Designing a nanobody against Algoriphagus thioredoxin

One glutamate on a helix of Algoriphagus thioredoxin meets four residues of the starting nanobody, two of them through salt bridges. All structures and outcomes here are a computer model's reading of the interface, and none was measured.

Target sequence: MKTQIKITLALFSLVLIASCSNKTEEASNKIVAVTDFDKVQSENEDLVILDVRTPEEFSEGHIKDAILINFMGDDFQSKIENLDKSKTYLLYCKAGGRQEKASIQMESMGFENILLLDGGMTSWLAEGKPTEQ

Starting nanobody: QVQLVESGGGLVQPGGSLRLSCVASGFTLSDYNVNWFRQAPGKEREFVAGVLIDGDEKYYADSVKGRFTVSRDDAKNTVYLQMNSLKPEDTGVYYCKRFRFLSRLRLWGQGTQVTVSS

Modelled complex:
Amino acid sequence: MKTQIKITLALFSLVLIASCSNKTEEASNKIVAVTDFDKVQSENEDLVILDVRTPEEFSEGHIKDAILINFMGDDFQSKIENLDKSKTYLLYCKAGGRQEKASIQMESMGFENILLLDGGMTSWLAEGKPTEQ
Amino acid sequence: QVQLVESGGGLVQPGGSLRLSCVASGFTLSDYNVNWFRQAPGKEREFVAGVLIDGDEKYYADSVKGRFTVSRDDAKNTVYLQMNSLKPEDTGVYYCKRFRFLSRLRLWGQGTQVTVSS
């Protein structure tokens, strides 16, 4: 009788656990120092690098493999909606302002795994990291 | 002590409506953005709707646009999800989640079941 009750409670608990029974999770909005970028990229095979600057800024130099979605463009929301929300995104802009606003909007749209490059392209360049055109 | 509690789920026929509530206790909900998610059996949870602080900006999954409306009543410490024109594919457990910029913790409710079946 006690064993049946425990099994029944365990089954309900397993269902609750499978149904996201955890009430608190660690935040997905994590600040990544430029000096940690290579480690973060190696630890996240599906990392998507998202440049939220203007096309003009992007053409002057961007991080290798970055996808451009202009935060200030009229189509930002529609382009973000097409992205796979299960992936991890590293956002960067010039200095941090646009990436912060973009991350808030993206989490509001259901993105859960968002990283922010500390100091954006400005810090990237100051650390001597490579760019592409 | 700090929790989100969803309510208002139930069994409804296709084309019906439900209004879900997400009530916060132990904290001030007006300090947070809130998302609704759902999870059907055997599937991963999926985003449904989100509302930012101040309630000015709202976002919806494509599958629910035009049918669902998210809103907040910060005086009642509550976020709502109005679900209209319900379809069988809307069946699942609905959860609310709070978040805000740079907070490391996300808080989830325990969920409320919605079943759309004829």

Numbering runs sequentially along each chain, without an antibody scheme. The glutamate is target E107, paired with binder K97 and R106. The nanobody's binding loops (CDRs) and framework cover the surrounding helix, while CDR3 also runs alongside target E25 to A27. Each candidate mutates the baseline, the best binder so far.

1. What does L52→F/Y59→T do in CDR2? Prediction: affinity is much lower. Binder L52 rests against target I104 and S108, and binder Y59 spans target Q77, Q105, S108 and M109. The mutant has no reliable placement, perhaps because phenylalanine crowds the helix or threonine cannot match tyrosine's reach.

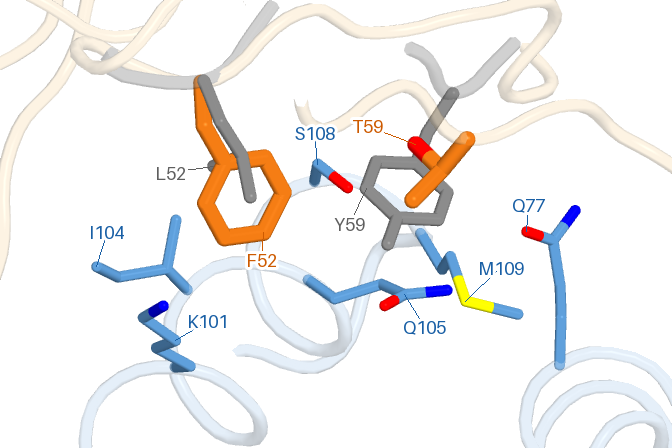
L52→F/Y59→T near target Q77, I104 and S108, with old side chains gray, new ones orange and target residues blue. Throughout, dashed lines are the polar contacts of just the one model drawn; the discussion ignores those that don't recur across predictions.

2. How does N35→L/L102→W/L105→I fare? Prediction: the trio is expected to reduce affinity sharply. In the baseline, CDR1's N35 hydrogen-bonds to the target E107 backbone, and the two CDR3 leucines touch target I31 and T24. Leucine's side chain cannot make that bond, but with no dependable complex, the cause stays open.

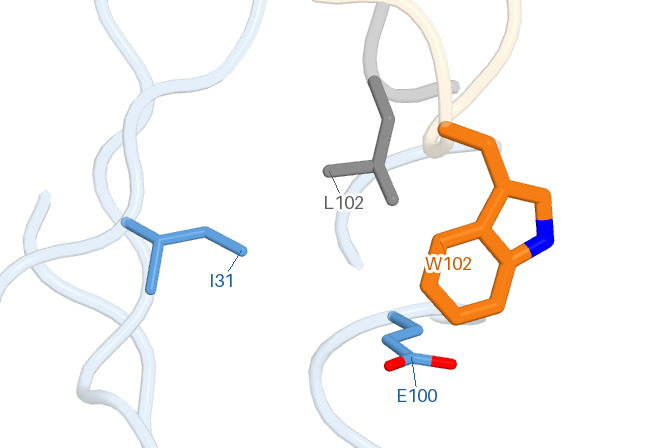
L102→W beside target I31 and E100.

3. What about D56→I/F101→A? Prediction: affinity is higher, and both mutations enter the baseline. CDR3's F101 touches target E100, I104 and L116, whereas alanine keeps only I104. Position 56 in CDR2 has no lasting contact either way. Binder Y59 gains a hydrogen bond to target Q105, and binder D62 no longer sits near like-charged target E81. Removing the ring may let the nanobody settle better, though neither mutation is tested alone.

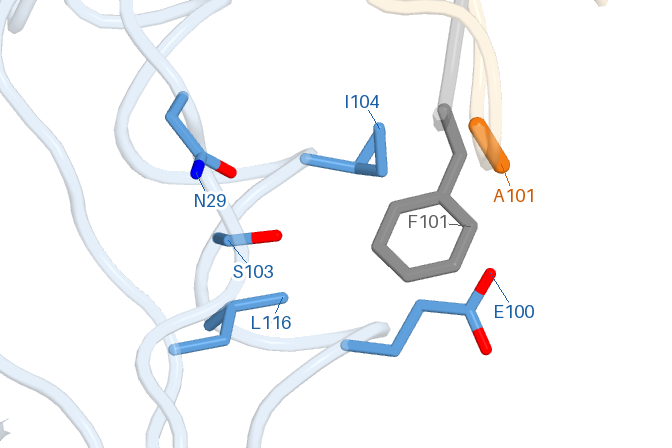
F101→A with target E100, I104 and L116.

4. What follows from R100→N/A101→Q/L107→R? Prediction: affinity falls steeply. In the baseline's CDR3, A101 sits against target I104, R100 grazes it, and L107 brushes target K23 and T24. The mutant cannot be placed with confidence. Polar glutamine may suit the hydrophobic isoleucine poorly, or the new arginine may repel the lysine.

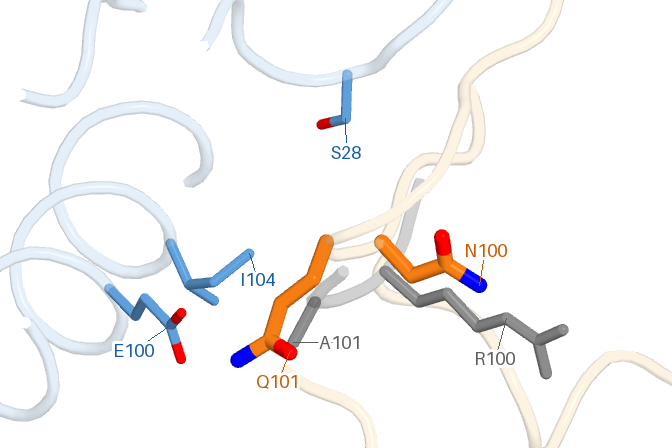
R100→N/A101→Q near target S28, E100 and I104.

5. Where does L52→V/F99→L/L107→W lead? Prediction: affinity is lower. Valine nearly loses touch with target S108, leucine keeps the CDR3 phenylalanine's contacts with target E107 and S108, and tryptophan adds packing against target K23 and E25. New polar contacts appear too, but binder Y59 loses target Q105 and binder F47 loses target S108. Those helix contacts may outweigh the gains.

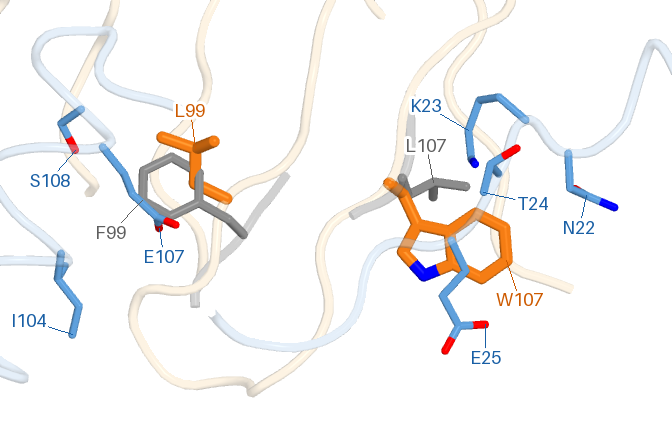
F99→L/L107→W with target K23, E25, E107 and S108.

6. What happens with R104→P/L105→I in CDR3? Prediction: affinity is about the same, so the baseline stays. The backbone hydrogen bond from binder position 104 moves from target A27 to S28. Isoleucine rests against target E25 and A27, which leucine only skims, yet the closer fit brings no clear benefit.

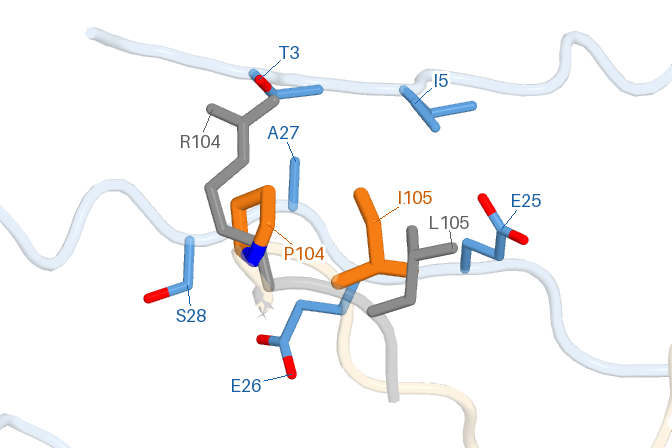
R104→P/L105→I along target E25 to S28.

7. How about L52→M/R106→K? Prediction: this pair is expected to reduce affinity greatly. Methionine adds target I104 to its S108 contact. Lysine keeps the salt bridge to target E107 but loses arginine's backbone bond to target E25, and binder K97 loses its own bridge to E107. Positive charge alone may not preserve this network.

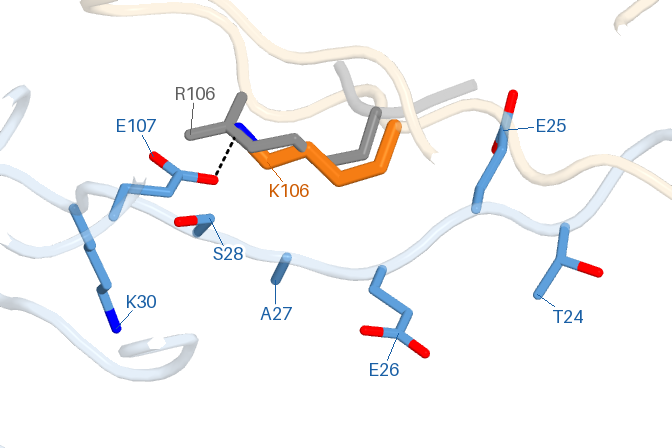
R106→K among target E25, S28 and E107.

8. What does L102→R/L105→E/L107→N bring? Prediction: affinity is far lower. The first of these CDR3 leucines lies against target E100, while the others lightly touch target K23 to A27. No convincing complex forms with all three polar. One possible cause is the new glutamate's charge beside target E25 and E26.

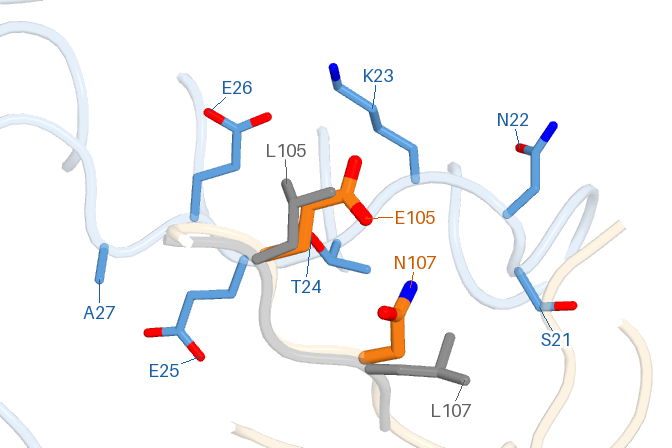
L105→E/L107→N along target K23 to A27.

9. What comes of N33→H/R104→P/L105→I? Prediction: the set is expected to enhance affinity, and it becomes the baseline. In CDR1, histidine presses against target I104, which asparagine hardly reaches. Proline again shifts a backbone bond to target S28, and isoleucine meets target E25. Only the histidine separates this from candidate 6, so it earns the credit in this background, plausibly by covering more of the helix.

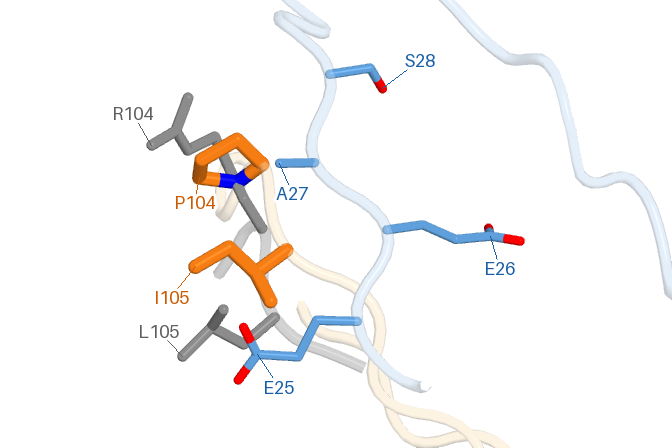
R104→P/L105→I beside target E25, E26, A27 and S28.

10. How does L52→N/F99→S turn out? Prediction: affinity drops heavily. Binder L52 and F99 together cover target I104, E107 and S108. Their replacements leave the nanobody without a settled position, probably because small polar side chains cannot supply the same hydrophobic surface.

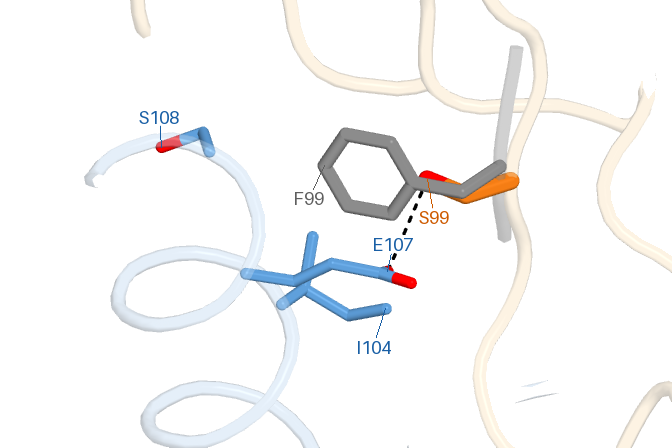
F99→S facing target I104, E107 and S108.

11. What is the effect of L102→V/S103→P/I105→L? Prediction: affinity is much lower. Valine retains little of the contact with target E100, binder position 103 still has no steady partner, and leucine keeps touching target E25. Binder W108 loses hydrogen bonds to target T24 and E26, suggesting that the altered CDR3 lines up less well with the strand.

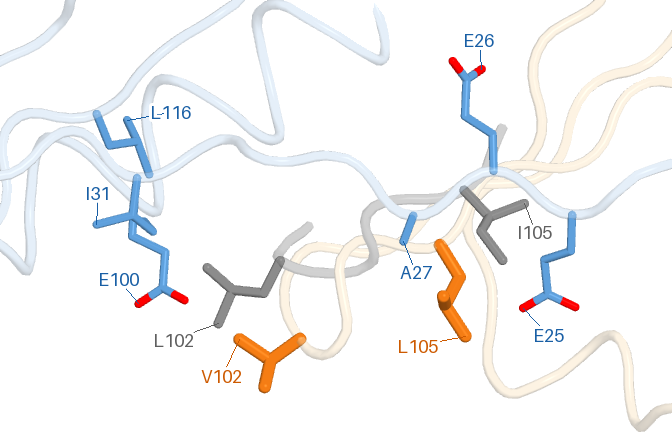
L102→V/I105→L with target E25 and E100.

12. What about N35→Y/F99→D? Prediction: a large loss of affinity is expected. Both original residues contact target E107, and the mutant yields no trustworthy arrangement. Aspartate would put a negative charge beside that glutamate, while tyrosine may be too bulky to replace asparagine's bond to the target backbone.

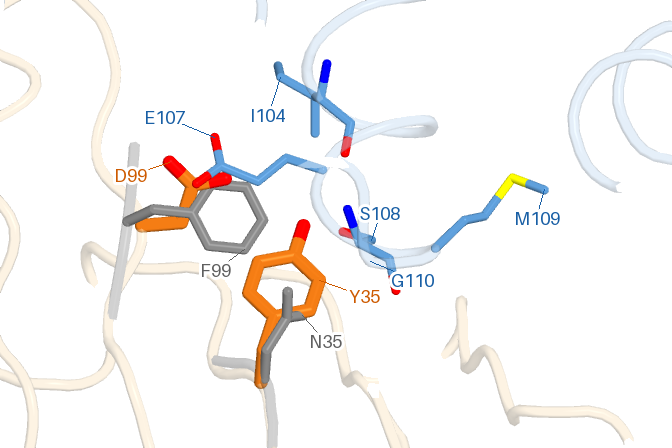
N35→Y/F99→D laid onto the earlier design's pose, near target E107 and S108.

13. Where does K97→R/I105→P lead? Prediction: affinity is far lower. In the baseline, CDR3's K97 bridges to target E107 and I105 leans on target E25. The mutant's placement is uncertain. Arginine keeps the charge but may fit poorly, or a second consecutive proline may distort the loop.

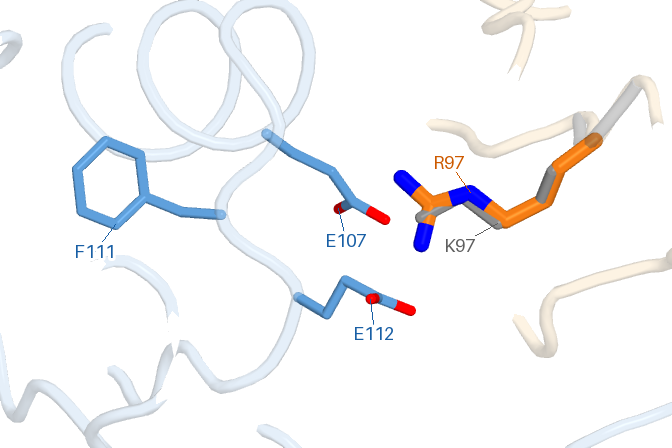
K97→R laid onto the earlier design's pose, near target E107, F111 and E112.

14. What does A101→I/R106→M do? Prediction: it is expected to reduce affinity severely. No reliable complex emerges. Uncharged methionine cannot replace arginine's salt bridge to target E107, and branched isoleucine may crowd the spot where alanine meets target I104.

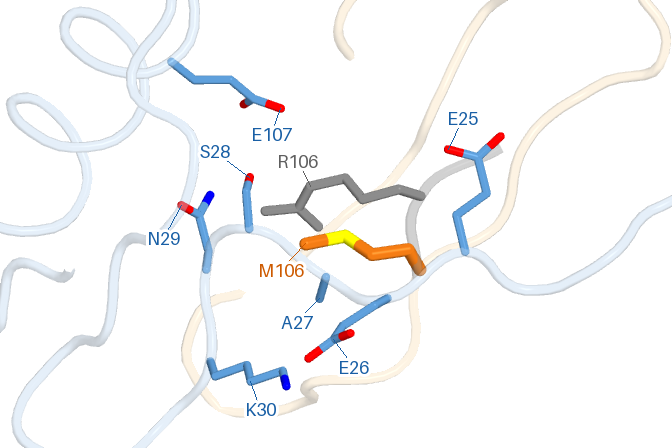
R106→M near target E26, K30 and E107.

15. How does L52→I/E57→N fare in CDR2? Prediction: affinity is higher, and both mutations carry forward. Isoleucine touches target I104 and S108, as leucine does, and binder position 57 has no stable contact before or after. Binder Y59 even loses its hydrogen bond to target Q105, so the contacts do not explain the gain.

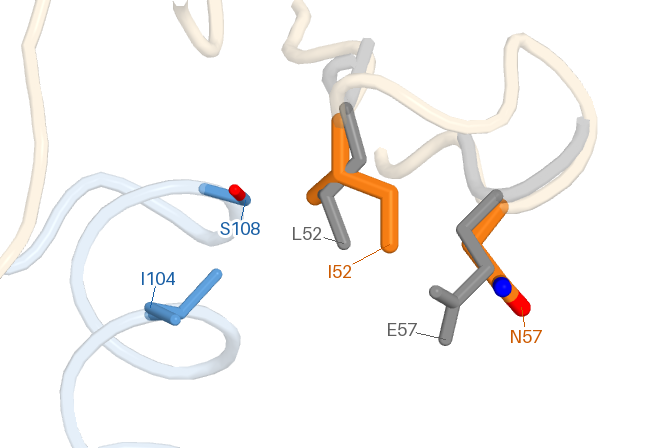
L52→I/E57→N with target I104 and S108.

16. What happens with Y59→T/F99→Y? Prediction: affinity falls sharply. As in candidate 1, which shares the threonine, the model finds no firm placement. Losing the ring that spans target Q77, Q105, S108 and M109 is a likely cause, although the added hydroxyl near target E107 and S108 could also interfere.

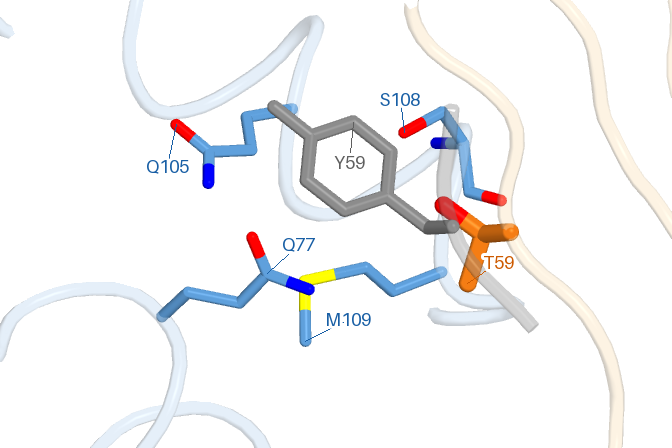
Y59→T facing target Q77, Q105, S108 and M109.

17. What follows from N35→K/L102→H? Prediction: affinity is much lower. The baseline's asparagine bonds to the target E107 backbone, and its leucine touches target E100. The new contacts cannot be read reliably, but lysine may be too long for a space that suits asparagine.

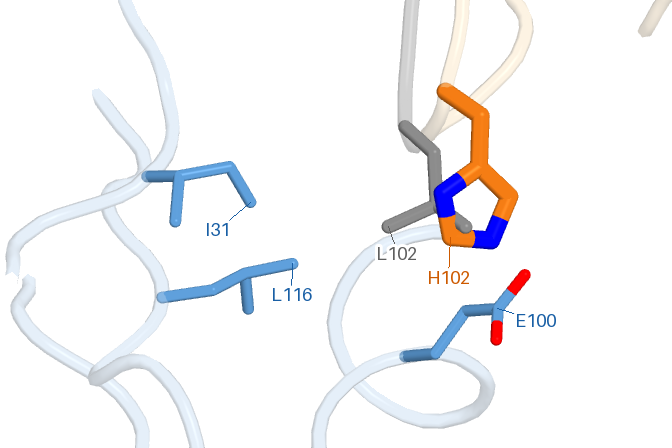
L102→H laid onto the earlier design's pose, near target I31, E100 and L116.

18. What comes of I52→S/R106→N? Prediction: the pair is expected to reduce affinity greatly. Serine gives up the packing against target I104 and S108. Asparagine keeps the backbone bond to target E26 and removes a like charge near target K30, but forfeits the salt bridge to target E107. Either loss could account for the drop.

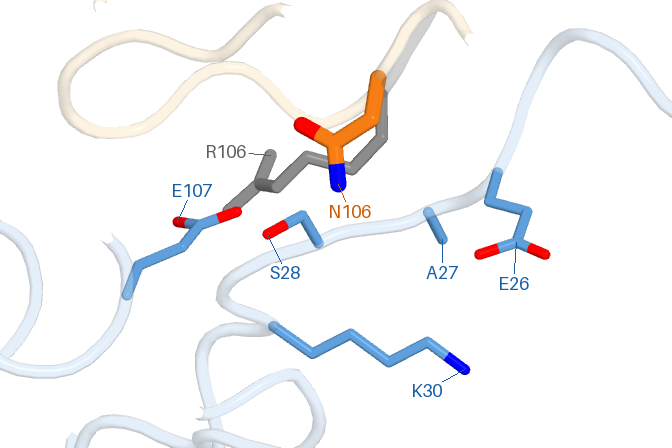
R106→N with target E26, K30 and E107.

The best design is candidate 15, whose predicted affinity is far higher than the starting nanobody's and whose interface is modelled with confidence. It carries N33→H/L52→I/D56→I/E57→N/F101→A/R104→P/L105→I.

Final sequence: QVQLVESGGGLVQPGGSLRLSCVASGFTLSDYHVNWFRQAPGKEREFVAGVIIDGINKYYADSVKGRFTVSRDDAKNTVYLQMNSLKPEDTGVYYCKRFRALSPIRLWGQGTQVTVSS

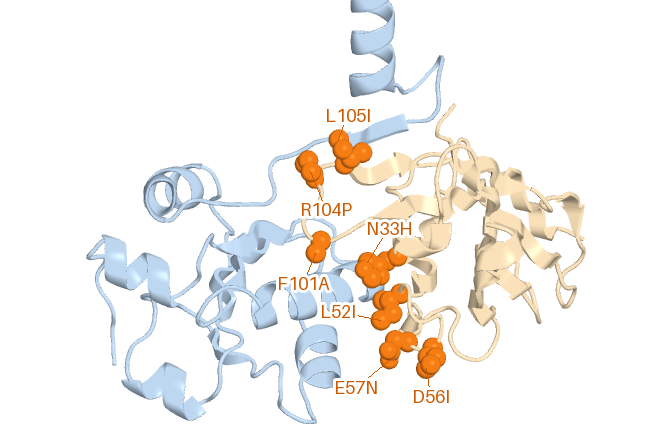
The final complex, with the target pale blue, the binder pale orange and side chains that differ from the start as orange spheres.

What does this target want? The predictions favor surrounding target E107 with binder K97 and R106 for charge, N35 for a hydrogen bond to its backbone, and F99 for packing. Over the rest of the helix they favor rings at binder H33 and Y59, a branched hydrophobe at I52 and a small side chain at A101. Along target T24 to S28, they favor backbone bonds from binder P104, R106 and W108, with I105 packed alongside. Framework residues F37, R45, F47 and K65 add packing and salt bridges, but are never varied.

The predictions disfavor bulkier residues at binder positions 35 and 101, small polar ones at 52, 59 and 99, and replacing K97 or R106, even with the same charge. Because these mutations all arrive in combinations, each warning is an inference about its position.